Q: What is the target, and how does the starting design sit on it?

A: The target is a prophage protein from Enterobacterales: MKKPTQSESIAMLTTSAVQALEYSRQALAVLDMWIDTLPPDDEMESFRVAAVHSLVSQASEYLVKVREVRP

The binder is a nanobody: QVQLVESGGGLVQAGGSLRLSCAASGRTFSIFAMGWFRQAQGKEREFVATIRWSSGSTYYTNSVKGRFTISRDDATNTVYLQMNSLKPEDTAIYYCAATHDPPNRYTMRPDDYDYWGQGTQVTVSS

This is the structural model for those sequences.
Amino acid sequence: MKKPTQSESIAMLTTSAVQALEYSRQALAVLDMWIDTLPPDDEMESFRVAAVHSLVSQASEYLVKVREVRP
Amino acid sequence: QVQLVESGGGLVQAGGSLRLSCAASGRTFSIFAMGWFRQAQGKEREFVATIRWSSGSTYYTNSVKGRFTISRDDATNTVYLQMNSLKPEDTAIYYCAATHDPPNRYTMRPDDYDYWGQGTQVTVSS
Repeated sequence: MKKPTQSESIAMLTTSAVQALEYSRQALAVLDMWIDTLPPDDEMESFRVAAVHSLVSQASEYLVKVREVRP
Repeated sequence: QVQLVESGGGLVQAGGSLRLSCAASGRTFSIFAMGWFRQAQGKEREFVATIRWSSGSTYYTNSVKGRFTISRDDATNTVYLQMNSLKPEDTAIYYCAATHDPPNRYTMRPDDYDYWGQGTQVTVSS
């Protein structure tokens, strides 16, 4: 196999970003449902789960940028 | 970031139905929640309904439960508010709102939302 072209390398990266975004979507859905299951008076744990959700969501925005690159 | 465009408002008789739409564009992947608020003349903006983007969970103010349904279309980044059994008390400007950040608990306060549409008038005649 020869070295991939720049266009082929970009396509491999964007395909990987798409797959990572699918996992991120699943994680965000679980975290969102987790927030809903906490007791109303458990504010600290709600904050912790929401913070993780926000971090995953923000990291995923960088994957969106990778996904939008064209070969 | 996020641009929100509402449509679907208008004049309807009591007991009638309307469907509001709100299309989101821009930085839409990381939206945590979108919702609808309304402001009647002389009153403060009040919560109507919200939907969590990732889970699809929905929350409503008590006065609209059973009559209004919020839903989403992931493919078009659009949120809908189906309003049935409308009452004159539902008359207001309806605003679409969105946020990237989860608040402490629920997304039911205007301060929980960062982005707002321009609003669409809903008038329910008796």

Numbering is sequential along each chain, not an antibody scheme. All structures and outcomes here are computed, not measured.

The site is mostly helical. The binder's CDR1 lies against target L21, R25, L28, H53, S60, E61 and V64. CDR2 meets L28, A29 and the acidic D32 and D36, while CDR3 reaches I35, L38, S46 and A50. Each round is compared with the template, the best design so far.

Q: Is the S54->W variant, altered in CDR2, going to bind the target worse?

A: No, about equally, by prediction. The binder's serine rests on target L28 and A29. Tryptophan also reaches R25, but binder S55 loses a backbone hydrogen bond to D32, perhaps offsetting that. The template stays.

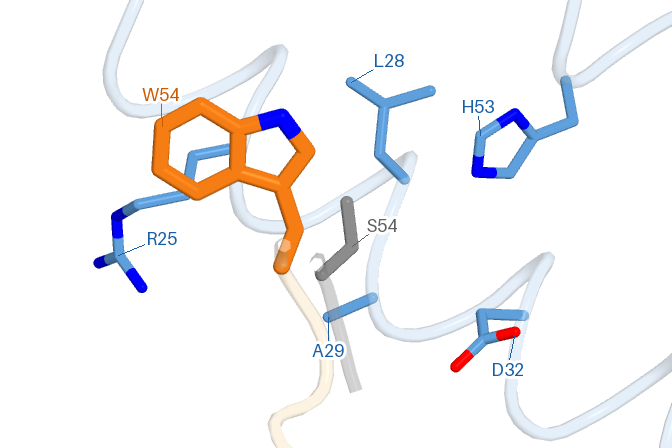
S54->W near target R25, L28, A29 and D32, with the old side chain gray, the new one orange and target residues blue. Each close-up shows one of several predicted models, with close polar atoms joined by dashes; some don't hold up in repeat predictions, and the text doesn't count them.

Q: Should I expect F29->L in CDR1 to leave binding intact, or change it?

A: Change it, for the worse, the prediction says. The phenylalanine nestles among target L21, R25, L28, S60 and V64. Leucine gives no reliable pose, so hydrophobicity alone may not replace the broad ring. F29 stays.

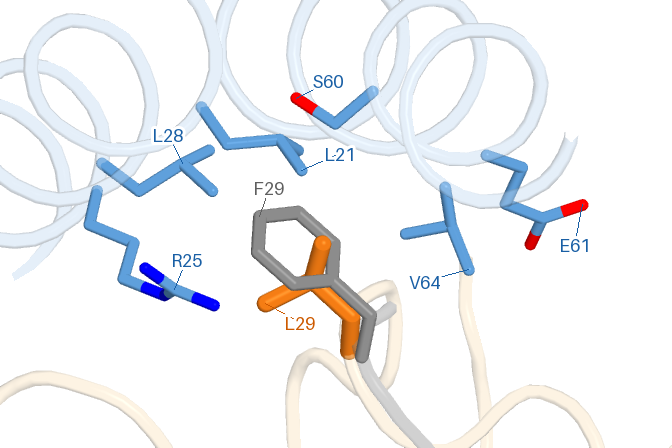
F29->L beside target L21, R25, L28 and V64.

Q: Does R52->N in CDR2 make a better or a worse binder?

A: A worse one, as modelled. The arginine forms salt bridges with target D32 and D36. Short, neutral asparagine cannot, which plausibly explains why the binder's placement becomes uncertain. R52 is kept.

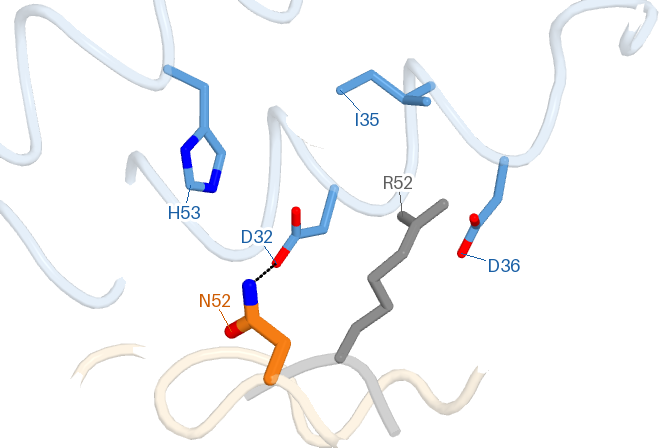
R52->N beside target D32 and D36.

Q: Will R27->I with R105->H bind worse?

A: Yes, worse is the prediction. In CDR1, R27 leans on target E61. In CDR3, R105 hydrogen-bonds to S46 and the backbone of I35 and L38. With both long, positive side chains gone, no convincing complex emerges. Either loss could be responsible, and neither substitution is adopted.

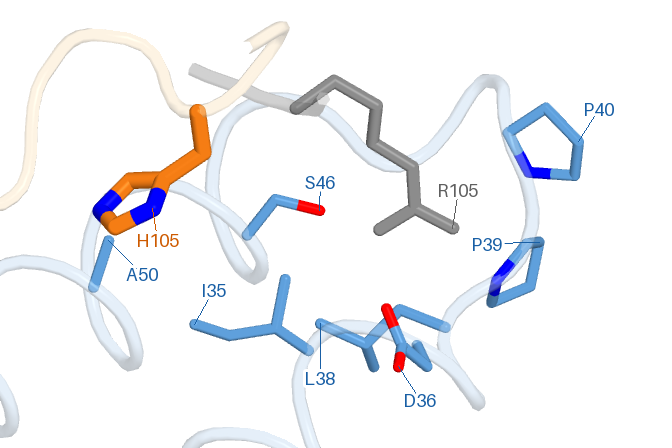
R105->H, overlaid on the template's pose, near target I35, L38 and S46.

Q: Do F29->N and D101->K together leave binding intact?

A: They change it, for the worse in the model. D101, in CDR3, only grazes target S54, whereas F29 fills a largely hydrophobic patch ill suited to polar asparagine. That makes F29->N the likelier culprit, though it isn't isolated. The pose is unresolved and the pair is dropped.

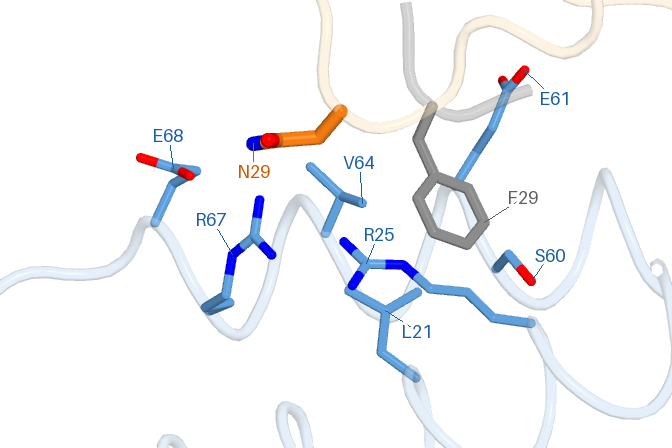
F29->N near target L21, R25, S60 and V64.

Q: Better or worse with F32->R and R52->N?

A: Predicted worse, with no dependable pose. CDR1's F32 loses the ring that lies against target H53, and R52's salt bridges go too. R52->N is unfavorable alone, so this says little about position 32. The template is unchanged.

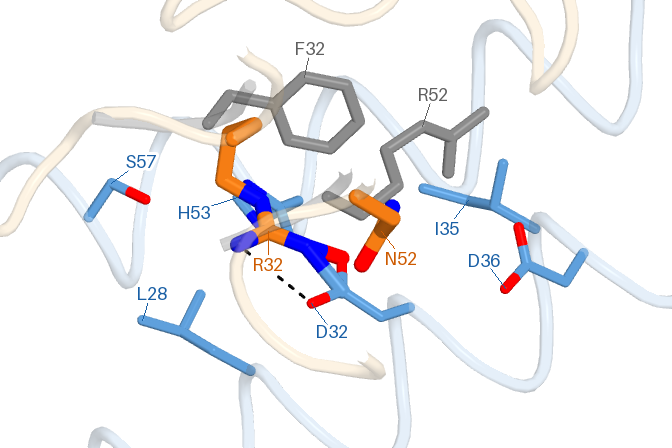
F32->R and R52->N near target D32, D36 and H53.

Q: Is S55->N with R105->W going to bind worse?

A: Yes, it is expected to. CDR2's S55 hydrogen-bonds to target D32, and tryptophan is unlikely to reproduce R105's several hydrogen bonds. The model cannot settle on an arrangement, and the two effects can't be separated. Both are discarded.

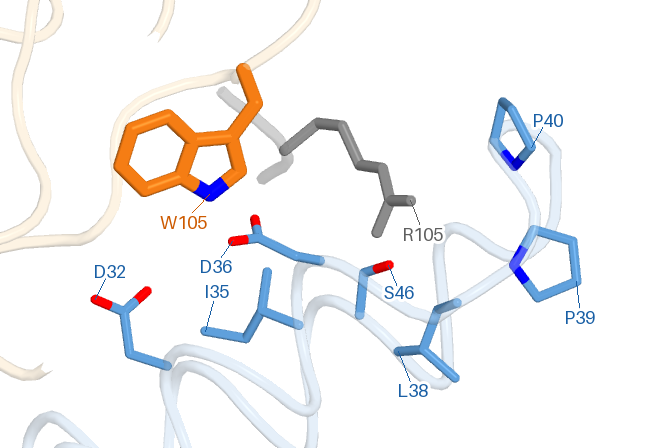
R105->W, overlaid on the template's pose, near target I35, L38 and S46.

Q: Should P103->D and R109->S, both in CDR3, change binding?

A: Yes, for the better, as computed. Neither original residue steadily touches the target; afterwards D103 just brushes A50 and S109 stays clear. Binder F32 gains contact with I35 and binder S54 a hydrogen bond to R25, while hydrogen bonds from binder S57 to D36 and R105 to S46 disappear. These shifts don't clearly explain the gain or say which substitution matters. Both enter the template.

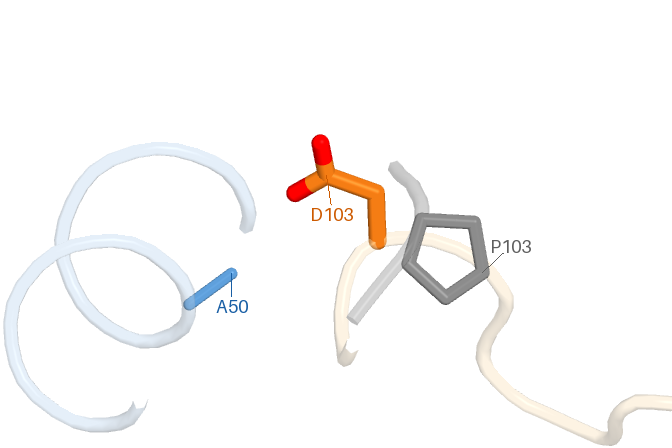
P103->D beside target A50.

Q: Do R27->N and P102->I make a better or a worse binder?

A: A much worse one, by prediction. R27 lies against target E61, and CDR3's P102 against A50 and H53. The variant has no trustworthy pose. Losing arginine's reach or proline's rigidity could each matter, and both originals stay.

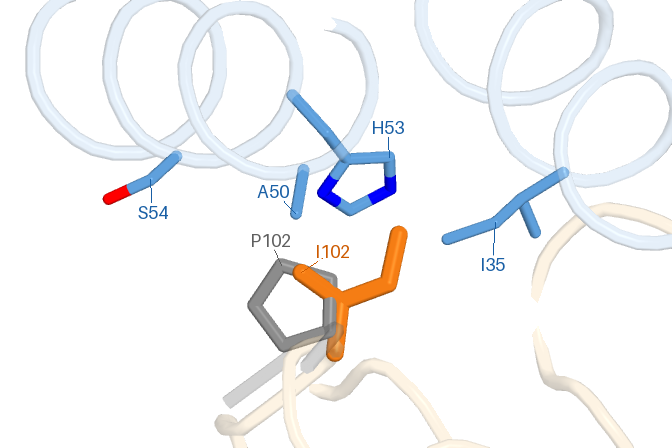
P102->I near target A50 and H53.

Q: Will F29->V bind worse?

A: Yes, worse in the model. Here F29 covers its usual patch and makes backbone hydrogen bonds to target R25 and E61. Small, branched valine probably cannot span that patch, and the docking becomes uncertain. F29 remains.

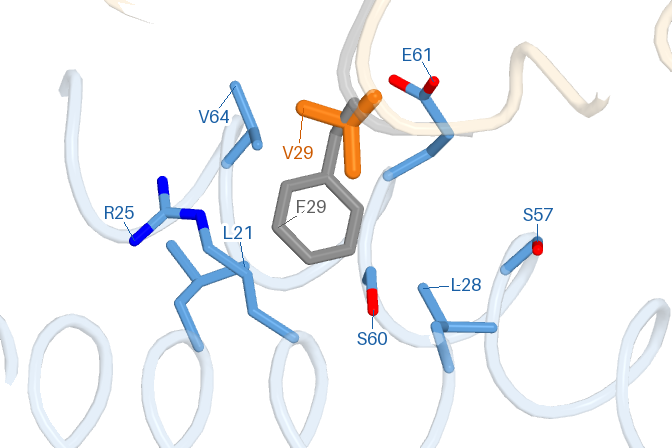
F29->V near target L21, R25, L28 and V64.

Q: Would D103->Y leave binding intact, or change it?

A: Change it, greatly for the better, the prediction says. Aspartate scarcely reaches target A50, but tyrosine lies across F47, A50 and A51. An aromatic ring presumably suits this nonpolar surface far better than a short, charged group. Y103 joins the template.

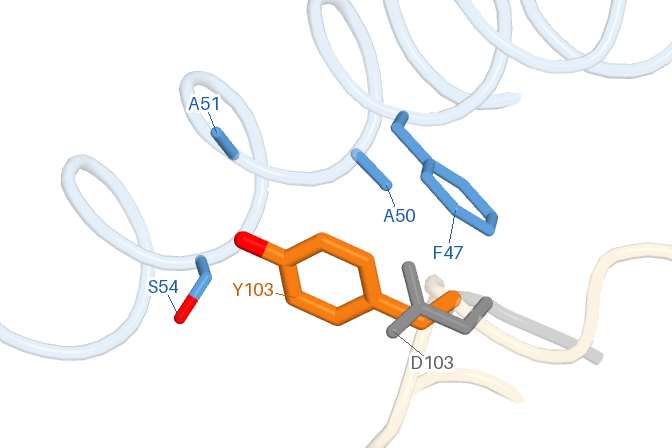
D103->Y against target F47, A50 and A51.

Q: Better or worse with R52->Y and S57->K in CDR2?

A: Far worse, as modelled, with no credible placement. R52 has a salt bridge to target D36, which binder S57 only skims. The new lysine evidently doesn't rescue the pair by supplying a nearby charge, though it could also do harm itself. Neither is kept.

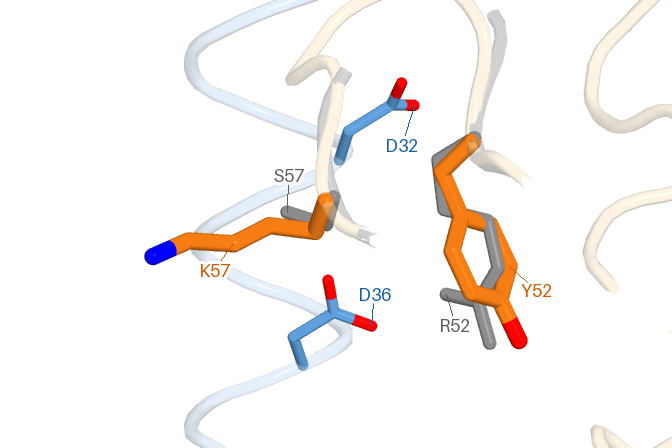
R52->Y and S57->K, overlaid on the template's pose, near target D32 and D36.

Q: Is S30->I in CDR1 going to bind worse?

A: Yes, it is predicted far worse. Serine hydrogen-bonds to target E61 through both side chain and backbone. Isoleucine still touches target S57 and E61 but makes neither bond, and binder S54 loses its bond to R25. R27 gains a salt bridge to E61, apparently too little compensation. S30 stays.

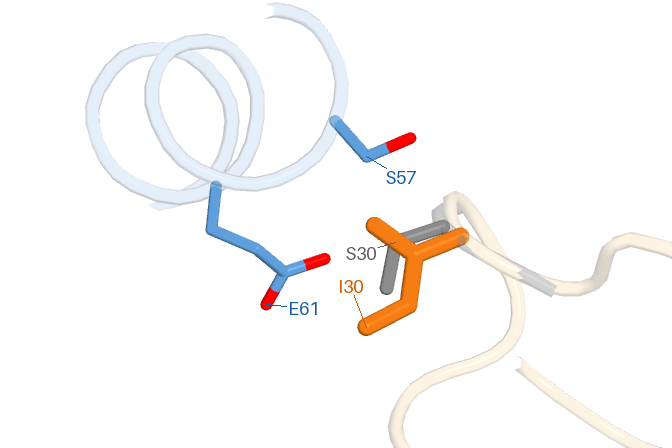
S30->I beside target S57 and E61.

Q: Should I expect F29->L with P102->S to leave binding intact?

A: No, expect a large change for the worse. The ring on target L21, L28 and V64 goes, as does the proline on A50 and H53, and no clear pose remains. F29->L is unfavorable alone, so serine's share is unknown. The template holds.

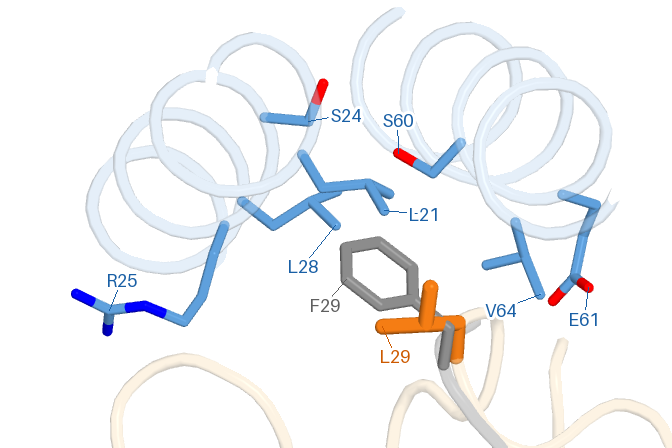
F29->L near target L21, L28 and V64.

Q: Do S54->W and D101->N make a better or a worse binder?

A: A better one, by prediction. Tryptophan trades serine's hydrogen bond to target R25 for packing against it, keeping L28, A29 and the backbone bond to D32. Binder R52 gains packing on D36 and S55 on A29, and F29's backbone bond moves from R25 to E61. Position 101 has no steady contact either way. Since S54->W alone makes little difference on the starting design, the gain may depend on N101 or the newer template. Both are carried forward.

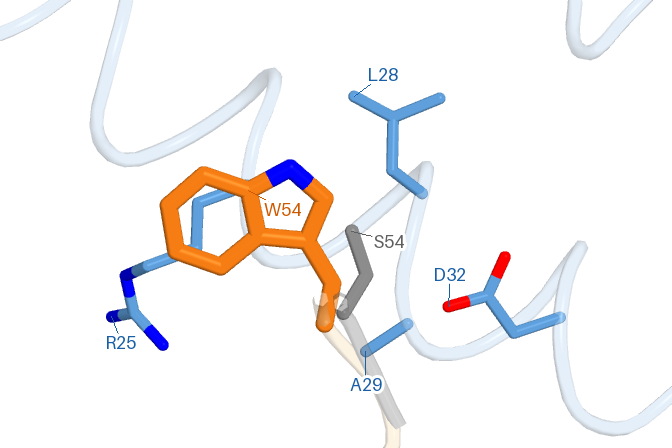
S54->W against target R25, L28, A29 and D32.

Q: Will F29->L with R105->V bind worse?

A: Yes, far worse in the model, which finds no firm pose. F29's patch now includes target S24, and R105 hydrogen-bonds to the backbone of I35, L38 and P39. Valine's side chain cannot donate such bonds, and leucine shrinks the anchor, so both may contribute. Neither is adopted.

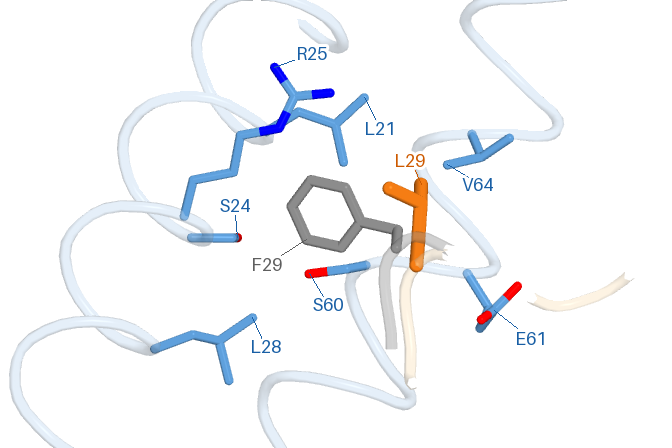
F29->L near target L21, S24, L28 and V64.

Q: Do F32->S and Y106->D leave binding intact, or change it?

A: Change it, much for the worse, as computed. F32 covers target I35 and H53, whereas serine only grazes D32 and H53. CDR3's Y106 brushes P40, and aspartate has no lasting contact. Binder F29 and W54 gain some contacts, but S30 loses a hydrogen bond to E61. The missing F32 ring seems the likelier cause, though it isn't isolated. The pair is dropped.

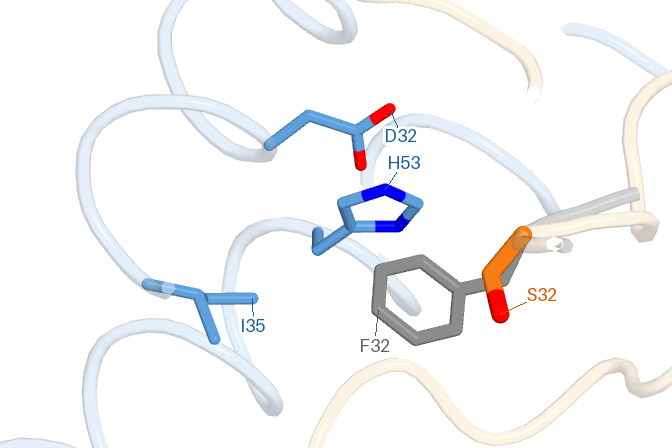
F32->S near target D32, I35 and H53.

Q: Does P102->F make a better or a worse binder?

A: A far worse one is predicted. Phenylalanine keeps proline's contacts with target A50 and H53 and adds target S54. However, binder F32 comes off H53, and R52 and Y59 lose packing on D36. The ring may displace its neighbors, or the loop may need proline's stiffness. P102 stays.

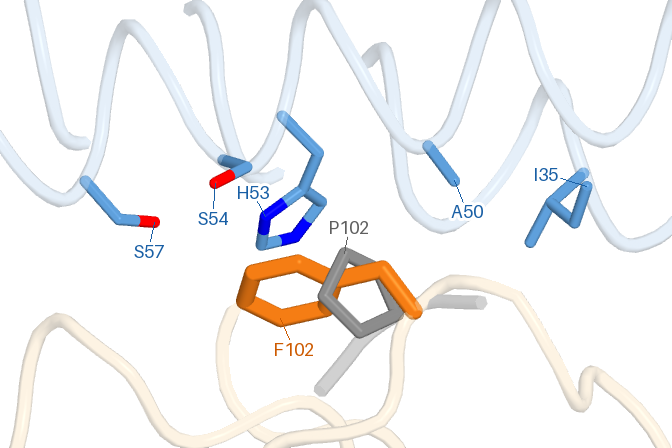
P102->F beside target A50, H53 and S54.

Q: Which design comes out best overall?

A: The template carrying S54->W, D101->N, P103->Y (by way of aspartate) and R109->S. Its modelled interface is confident, and it is predicted to bind far better than the start.

Its sequence is: QVQLVESGGGLVQAGGSLRLSCAASGRTFSIFAMGWFRQAQGKEREFVATIRWWSGSTYYTNSVKGRFTISRDDATNTVYLQMNSLKPEDTAIYYCAATHNPYNRYTMSPDDYDYWGQGTQVTVSS

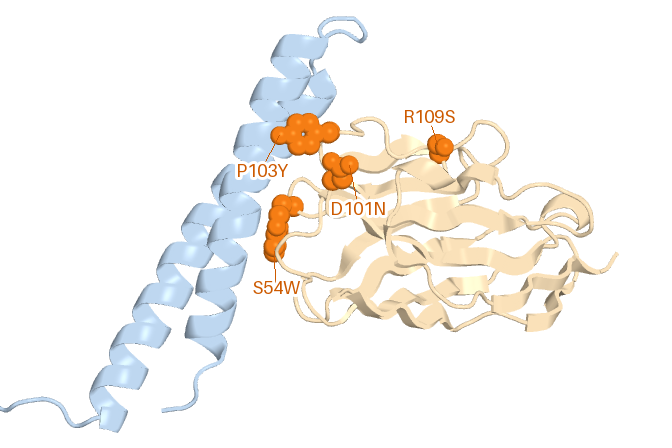
The final complex, with the target pale blue, the binder pale orange and side chains that differ from the start as orange spheres.

Q: So what does this target want from a binder?

A: The predictions favor aromatic rings on its nonpolar patches: binder F29 on target L21, L28 and V64, and Y103 on F47, A50 and A51. They favor matched polar partners for its acids, with S30 hydrogen-bonding to E61 and R52 forming a salt bridge with D36. Compact P102 suits A50 and H53.

Changes made in pairs give weaker support for binder F32 on target I35 and H53, R105 on the backbone of I35, L38 and P39, R27 by E61 and S55 by D32. W54 fits over R25, L28 and A29, but its predicted benefit appears only alongside N101.

The predictions argue against shrinking F29, removing R52's charge, making position 30 hydrophobic or putting a bulky ring at 102. Added bulk helps most clearly at 103, where it covers nearby hydrophobic surface that the binder otherwise hardly uses.